Interviewer: A tryptophan sits among the charged helical residues of this site on the Kluyveromyces TPR repeat-containing protein associated with Hsp90.

The target sequence is: MNKFEEFKAKGNNCFKQGQYNEAVECYKEAIKQDPTNPVGYSNCAMALIKLDNFDSASQMCKRGLFYVNDTNDANKKIAEKLKWRLDVCTENMKDGLIPVEIFEVDKLPEQYRDL

The starting nanobody is: QVQLVESGGGLVQAGDSLRLSCAASGRDISRYPIGWFRQALGKEREFVAVIGGSDLIPYYTDSVKGRFTISRDNAKNTVYLQMNSLKPEDTAVYYCARGYGTSLRFYAEDYNYAYWGQGTQVTVSS

Computed backbone of the complex, before any changes:
């Protein structure tokens, strides 16, 4: 099992036990091992959602979407998860008066910066 | 804030029916999926049924299809689970929960739900 899978598995175990702060730290370690793998960002975002940290979760979703591609059914599934979780974050941030989500251009993946 | 309260549980015999209610207070839940989950003693919580917000499309786990019916009354801000032909294996604490998002996606995973009720016990004796 490579190090990405080790940290992801540890994070999943923490998540299942309701230890969401610990899960976030494990998923961040997994991301360090494979920063272009969108799965780490997706799992981290879900743990942050459980912590009601929708701002950080939305950032993880956006970072994960930068690396996702639609070349097969597994990649399409991770893209769907990230998009759904980003929508969850957006909806929950709108229910609060603050913060209004502001999408900064310099934080966008390169394919979105020229709008 | 959303608060969900389950009611309608009880002790019944195999073959009996029960109707569970999930009443919401606080914010309007009409746009959100509402799911029912159950947890038997010593087991993990499992998906039972869900009903969509605006489309009202229901989905059920296989073991309850044809026996359970989920419905919603938005005027009362309440979701119902009609449980017919109850079996001893249906014995569990039943929980309702609101989905995190308005889209009916990934509904079988309990971690995609927020605002859980306290649960209502259903016991089916043979």
């Amino acid at each position: 099992m490579n190090k990405f899978e080790e940290f992801k598995a540890k994070g999943n175990n923490c998540f299942k036990q309701g230890q969401y702060n610990e899960a976030v730290e494990c998923y961040k370690e997994a991301i360090k091992q494979d920063p272009t793998n969108p799965v780490g960002y997706s799992n981290c975002a879900m743990a942050l959602i459980k912590l009601d940290n929708f701002d950080s979760a939305s950032q993880m979703c956006k970072r994960g979407l930068f690396y996702v591609n639609d070349t097969n059914d597994a990649n399409k599934k991770i893209a769907e998860k990230l998009k759904w979780r980003l929508d969850v974050c957006t909806e929950n941030m709108k229910d609060g008066l603050i913060p209004v989500e502001i999408f900064e251009v310099d934080k966008l993946p390169e394919q979105y910066r020229d709008l | 804030q959303v608060q969900l309260v389950e009611s309608g549980g009880g002790l019944v015999q195999a073959g009996d029916s029960l109707r569970l209610s999930c009443a919401a207070s606080g914010r309007d839940i009409s746009r959100y999926p509402i799911g029912w989950f159950r947890q038997a003693l010593g087991k993990e919580r499992e998906f039972v049924a869900v009903i969509g917000g605006s489309d009202l499309i229901p989905y059920y786990t296989d073991s309850v299809k044809g026996r359970f019916t989920i419905s919603r009354d938005n005027a009362k801000n309440t979701v119902y689970l009609q449980m017919n032909s109850l079996k001893p294996e249906d014995t569990a604490v039943y929980y309702c929960a609101r989905g995190y998002g308005t889209s009916l996606r990934f509904y079988a995973e309990d971690y995609n739900y927020a605002y859980w009720g306290q649960g209502t016990q259903v016991t089916v004796s043979s």

How do they meet?

Designer: Every structure and outcome here is computed, and none is measured. Numbering is sequential along each chain, with no antibody scheme.

The tryptophan is target W84. In the binder's CDR3 loop, R105, F106 and N112 rest against it, and S103 makes a backbone hydrogen bond to it. Binder Y100 covers target M46, I49, K50 and V88, binder T102 engages target E91, and binder Y111 meets target F15, M46 and K50. Framework E44 forms a salt bridge with target K16.

Interviewer: What do the CDR3 swaps Y100N and G101V do?

Designer: Predicted binding is much weaker, with no reliable pose. Asparagine probably cannot cover the tyrosine's largely nonpolar patch, and valine adds bulk where glycine grazes target W84, V88 and E91. Either could be responsible.

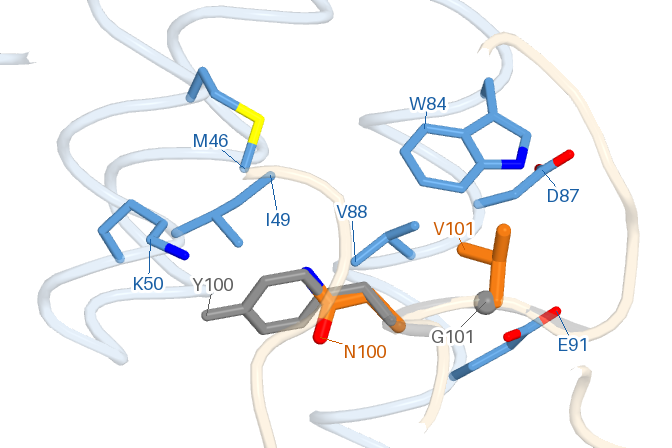
Y100N and G101V on the earlier pose near target I49, W84 and V88, with old side chains gray, new ones orange and target residues blue. These views use one predicted model apiece and draw its polar contacts as dashes; the text follows the consensus of the predictions, so the two can differ.

Interviewer: And R27H in CDR1, with S103F?

Designer: That variant underperforms badly in silico. Binder R27 only brushes target D95, while S103 bonds to target W84. Phenylalanine might crowd that spot, but without a dependable pose the cause stays open.

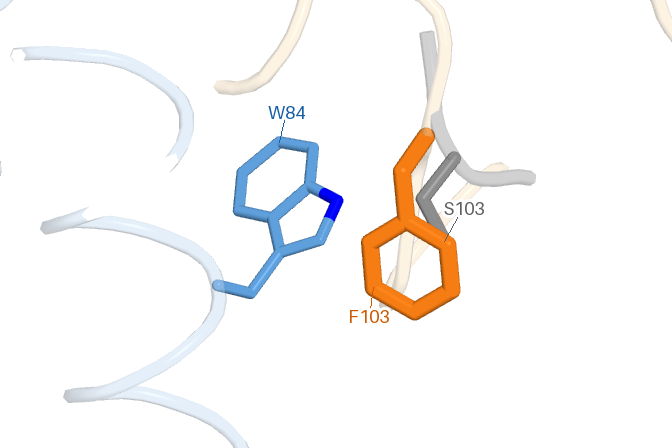
S103F overlaid on the earlier pose beside target W84.

Interviewer: What about S103R with R105G?

Designer: The pair is predicted to be beneficial and becomes the incumbent, the design to beat. In a shifted pose, R103 keeps the backbone bond to target W84, lies against it and forms a salt bridge with target D87. G105 gives up most of the old W84 contact. Arginine's long stem and positive tip plausibly suit a ring beside an acid, though neither swap is tested alone.

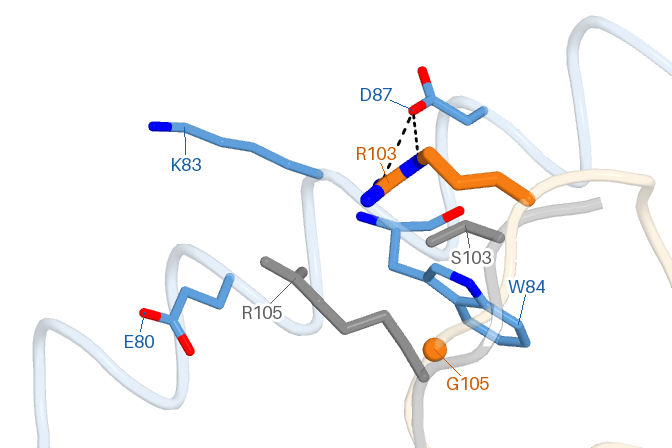
S103R and R105G with target E80, K83, W84 and D87.

Interviewer: From there, G105E and Y113G in CDR3?

Designer: They are predicted to be strongly deleterious, and no convincing complex emerges. The old residues only skim target W84 and K50 respectively, so lost contacts explain little.

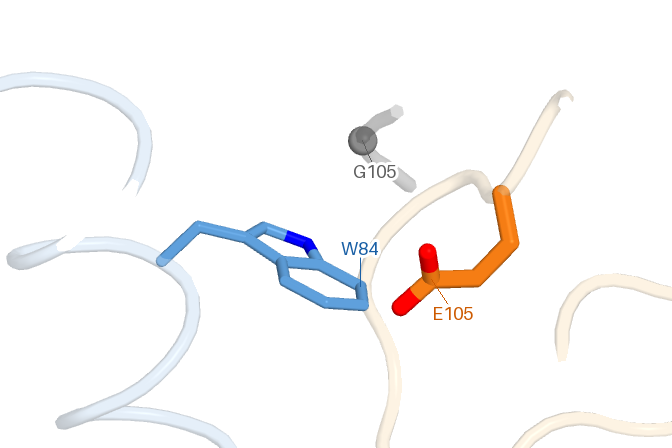
G105E placed on the earlier pose near target W84.

Interviewer: How does Y113K fare alone?

Designer: It falls far below the incumbent in silico, with no trustworthy pose. Lysine could repel target K50, but the glycine variant also suffers, so the tyrosine may help support the loop's shape.

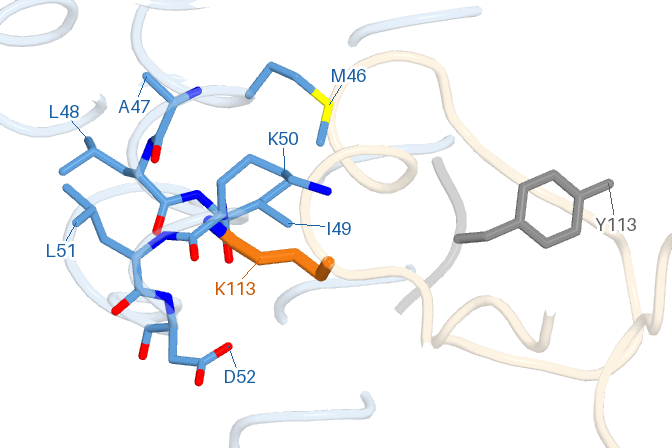
Y113K on the earlier pose beside the target stretch from M46 to D52.

Interviewer: And Y100R?

Designer: Predicted binding is far weaker. In the incumbent, Y100 lies against target I49, K50 and V88, hydrogen-bonds to K50 and makes a backbone bond to target N92. The variant cannot be placed confidently. A positive charge probably suits this greasy, lysine-edged patch poorly.

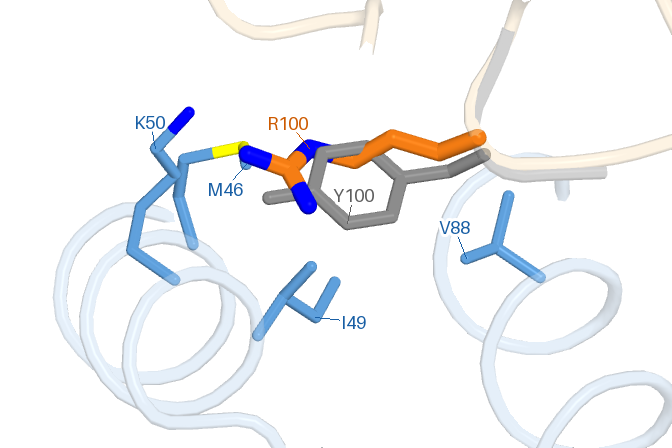
Y100R on the earlier pose among target M46, I49, K50 and V88.

Interviewer: What happens with Y100F and N112M?

Designer: The variant underperforms by a wide margin in silico. The pose moves, and F100 still covers the patch but lacks the hydroxyl to bond with target K50. Binder position 112 leaves target W84 for M46. Either loss could matter.

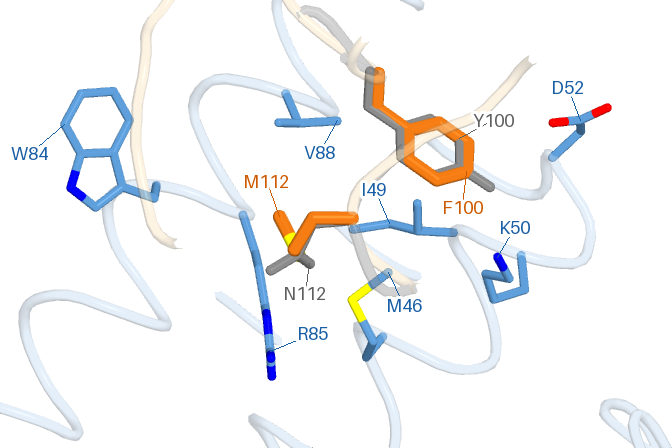
Y100F and N112M with target M46, K50, W84 and V88.

Interviewer: T102L together with N112S?

Designer: This pair is predicted to be highly deleterious. In an altered pose, leucine retains the packing and backbone bond with target E91 but loses threonine's side-chain hydrogen bond. The shorter S112 hardly reaches target W84. Both original side chains may be useful.

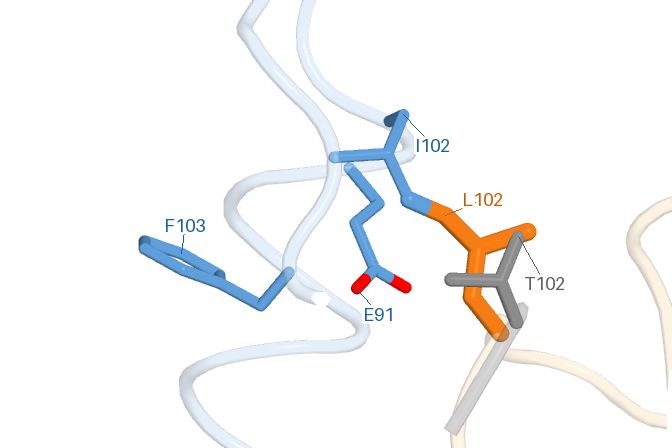
T102L with the target's E91, I102 and F103, the old binder overlaid on the new pose.

Interviewer: How about G105F and N112L?

Designer: Much weaker binding is predicted. L112 stays against target W84, and F105 settles onto target E80, K81 and W84. But the pose shifts, and binder F106 loses E80 and W84. The new ring seems to compete with its neighbour for the same surface.

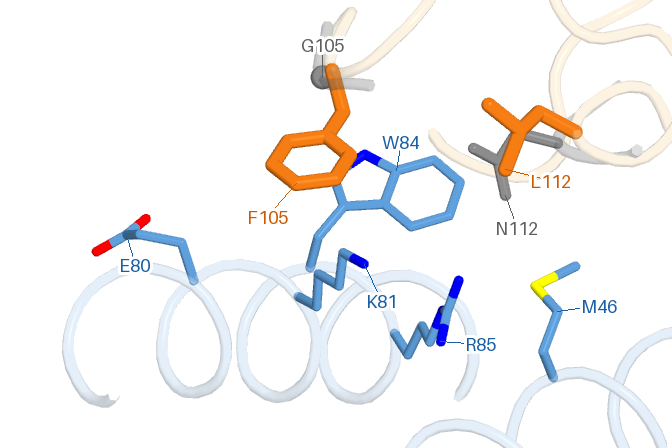
G105F and N112L with target M46, E80, K81, W84 and R85.

Interviewer: Y100S with G105A?

Designer: In silico it underperforms severely, leaving no credible pose. Serine removes the ring covering target I49, K50 and V88, which I suspect matters, though alanine's added methyl near target W84 may contribute.

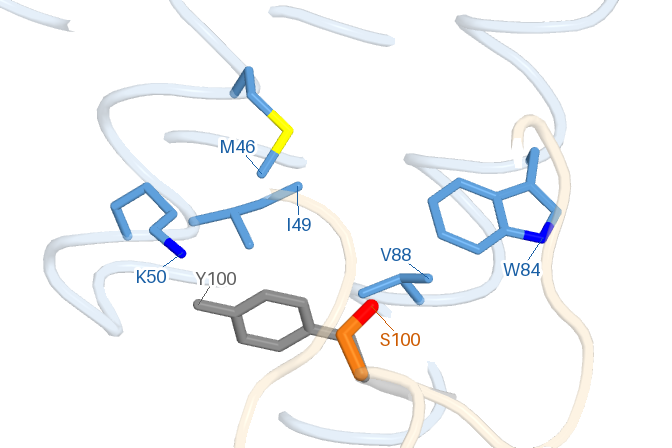
Y100S on the earlier pose near target M46, I49, K50 and V88.

Interviewer: And Y100N with T102S?

Designer: Predicted binding is again far weaker, and the placement is uncertain. Serine keeps a hydroxyl that could serve target E91, so losing the aromatic ring is the likelier cause, but the swaps are not separated.

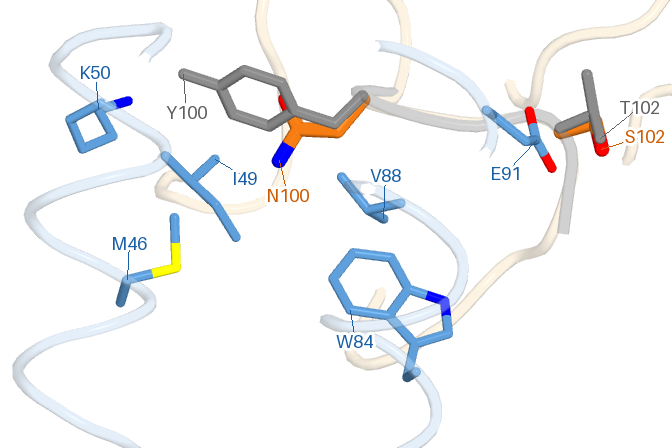
Y100N and T102S on the earlier pose near target I49, V88 and E91.

Interviewer: What does Y100M do by itself?

Designer: It is predicted to be deleterious, though less so than arginine. Methionine contacts target M46, I49, K50 and V88 but loses the hydrogen bonds to K50 and N92. A long nonpolar chain apparently does part of tyrosine's job.

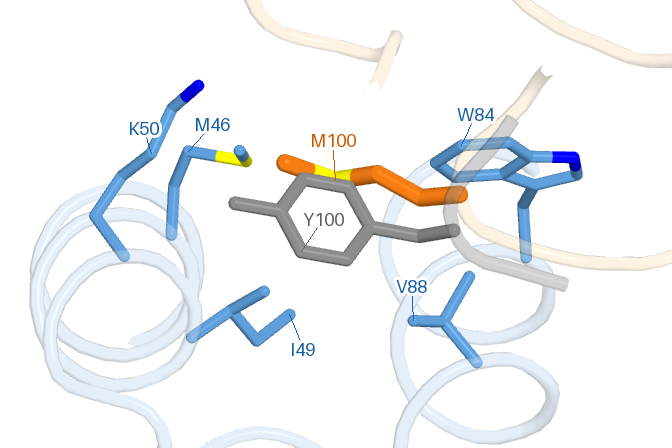
Y100M with target M46, I49, K50, W84 and V88.

Interviewer: And G99L, next door in CDR3?

Designer: It outperforms the incumbent in silico and is carried forward. Glycine has no stable target contact, whereas leucine leans on target W84, probably burying more of the ring. Elsewhere, binder Y113 gains a backbone bond to target K50, while Y100 loses its own to target N92.

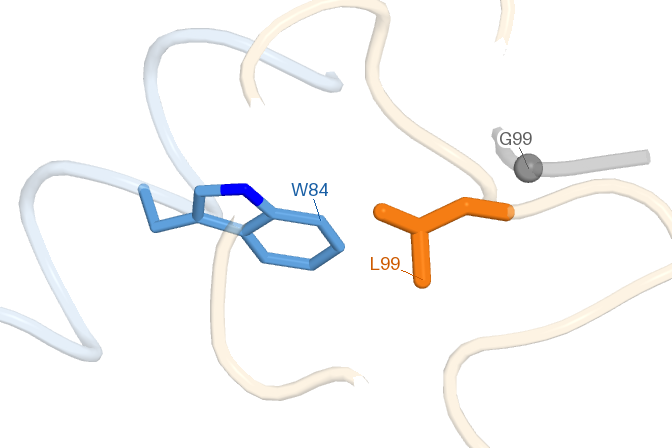
G99L beside target W84.

Interviewer: On that background, Y100N and F106L?

Designer: The combination is predicted to be very deleterious. N100 touches target W84 and V88, abandoning M46, I49 and K50. L106 keeps target K81 and W84 and trades E80 for R85. Binder G105 gains a backbone bond to W84, and Y113 loses its bond to K50. More contact with the tryptophan apparently cannot make up for the lost rings.

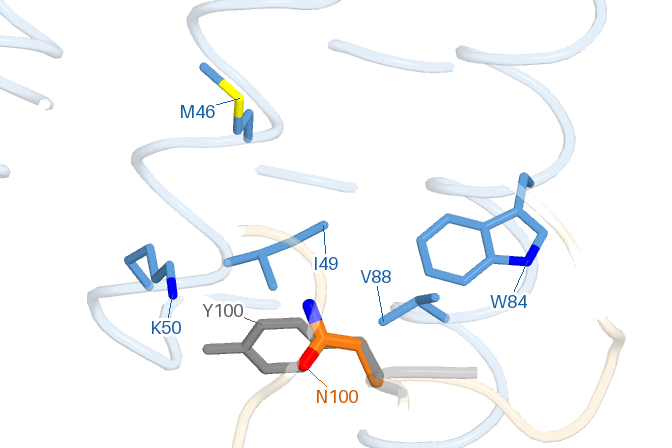
Y100N with target M46, I49, K50, W84 and V88.

Interviewer: What of Y100S with G101P?

Designer: It underperforms heavily in silico, without a settled pose. Serine is probably too small for the tyrosine's patch, and proline restricts the backbone where glycine passes target W84, V88 and E91. Their effects cannot be told apart.

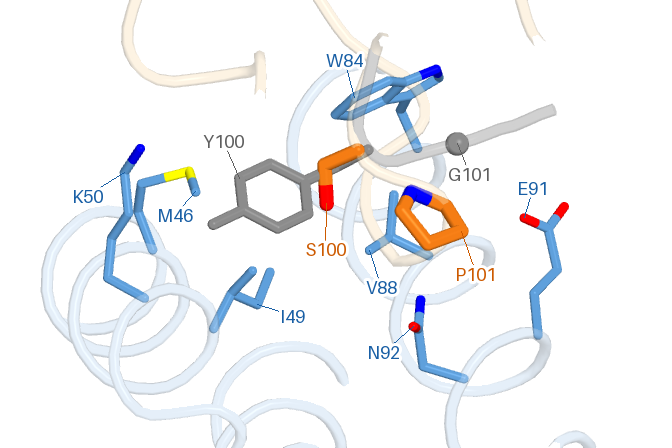
Y100S and G101P on the earlier pose near target I49, W84, V88 and E91.

Interviewer: D28G in CDR1, with A108E in CDR3?

Designer: Predicted binding is stronger, and both swaps join the incumbent. Neither position holds a steady target contact before or after, and binder Y113 loses its backbone bond to target K50. The contacts do not explain this gain.

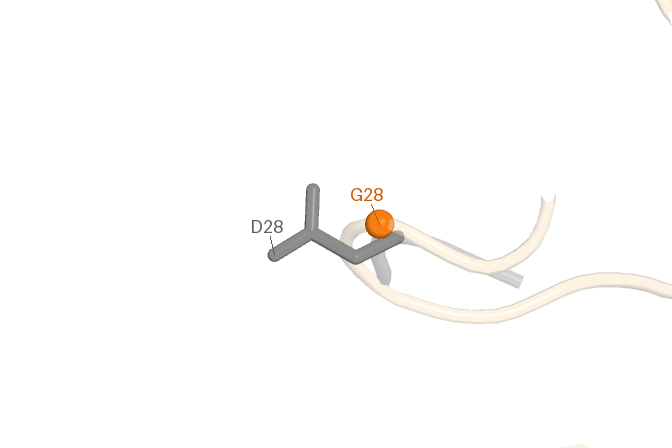
D28G, with no target residue near enough to draw.

Interviewer: And Y32H in CDR1, with Y111R in CDR3?

Designer: That variant underperforms in silico. H32 loses a faint touch on target E91. R111 keeps target F15 and the backbone bond to K50 but leaves M46, and binder R103 stops packing against W84. Binder E109 gains salt bridges to target K81 and R85, and N112 a hydrogen bond to R85. These polar gains seem not to repay the lost packing.

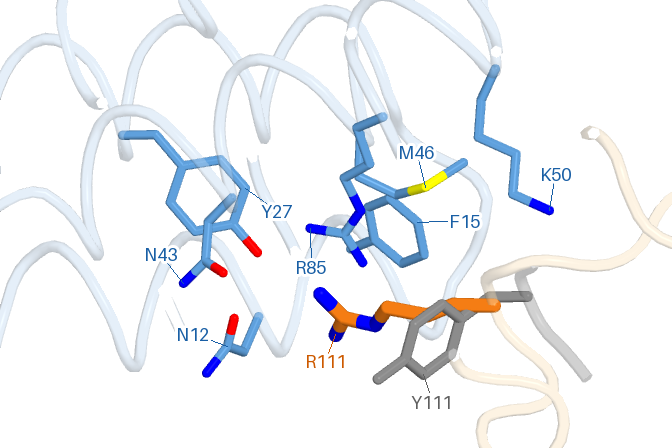
Y111R with target F15, M46, K50 and R85.

Interviewer: Which design comes out best overall?

Designer: The one carrying D28G, G99L, S103R, R105G and A108E. It far outperforms the start in silico, with a confidently predicted interface.

Its sequence is: QVQLVESGGGLVQAGDSLRLSCAASGRGISRYPIGWFRQALGKEREFVAVIGGSDLIPYYTDSVKGRFTISRDNAKNTVYLQMNSLKPEDTAVYYCARLYGTRLGFYEEDYNYAYWGQGTQVTVSS

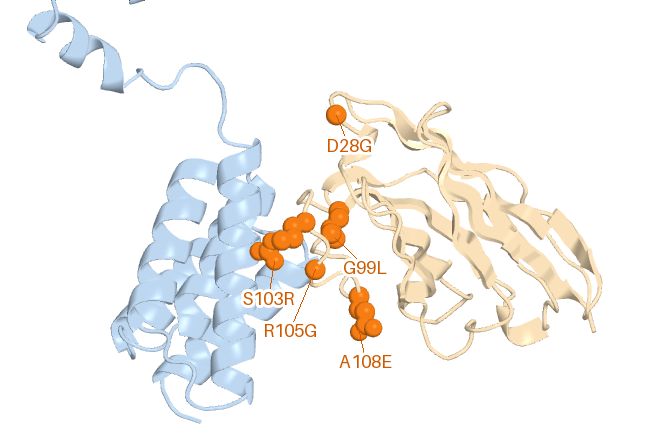
The final complex, with the target pale blue, the binder pale orange and side chains that differ from the start as orange spheres.

Interviewer: So what does this target want from a binder?

Designer: The predictions favor a CDR3 that surrounds target W84, with leucine at 99, phenylalanine at 106, asparagine at 112 and an arginine at 103 that also reaches target D87. They favor tyrosine at 100 over target M46, I49, K50 and V88, tyrosine at 111 against target F15 and M46, and threonine at 102 bonding to target E91. Single swaps support binder L99, Y100 and Y113, the last despite little direct contact. The other preferences rest on contacts and paired swaps.

They argue against replacing Y100, especially with small polar or charged residues, against bulk at 105 that displaces F106, and against trading nonpolar packing for extra salt bridges.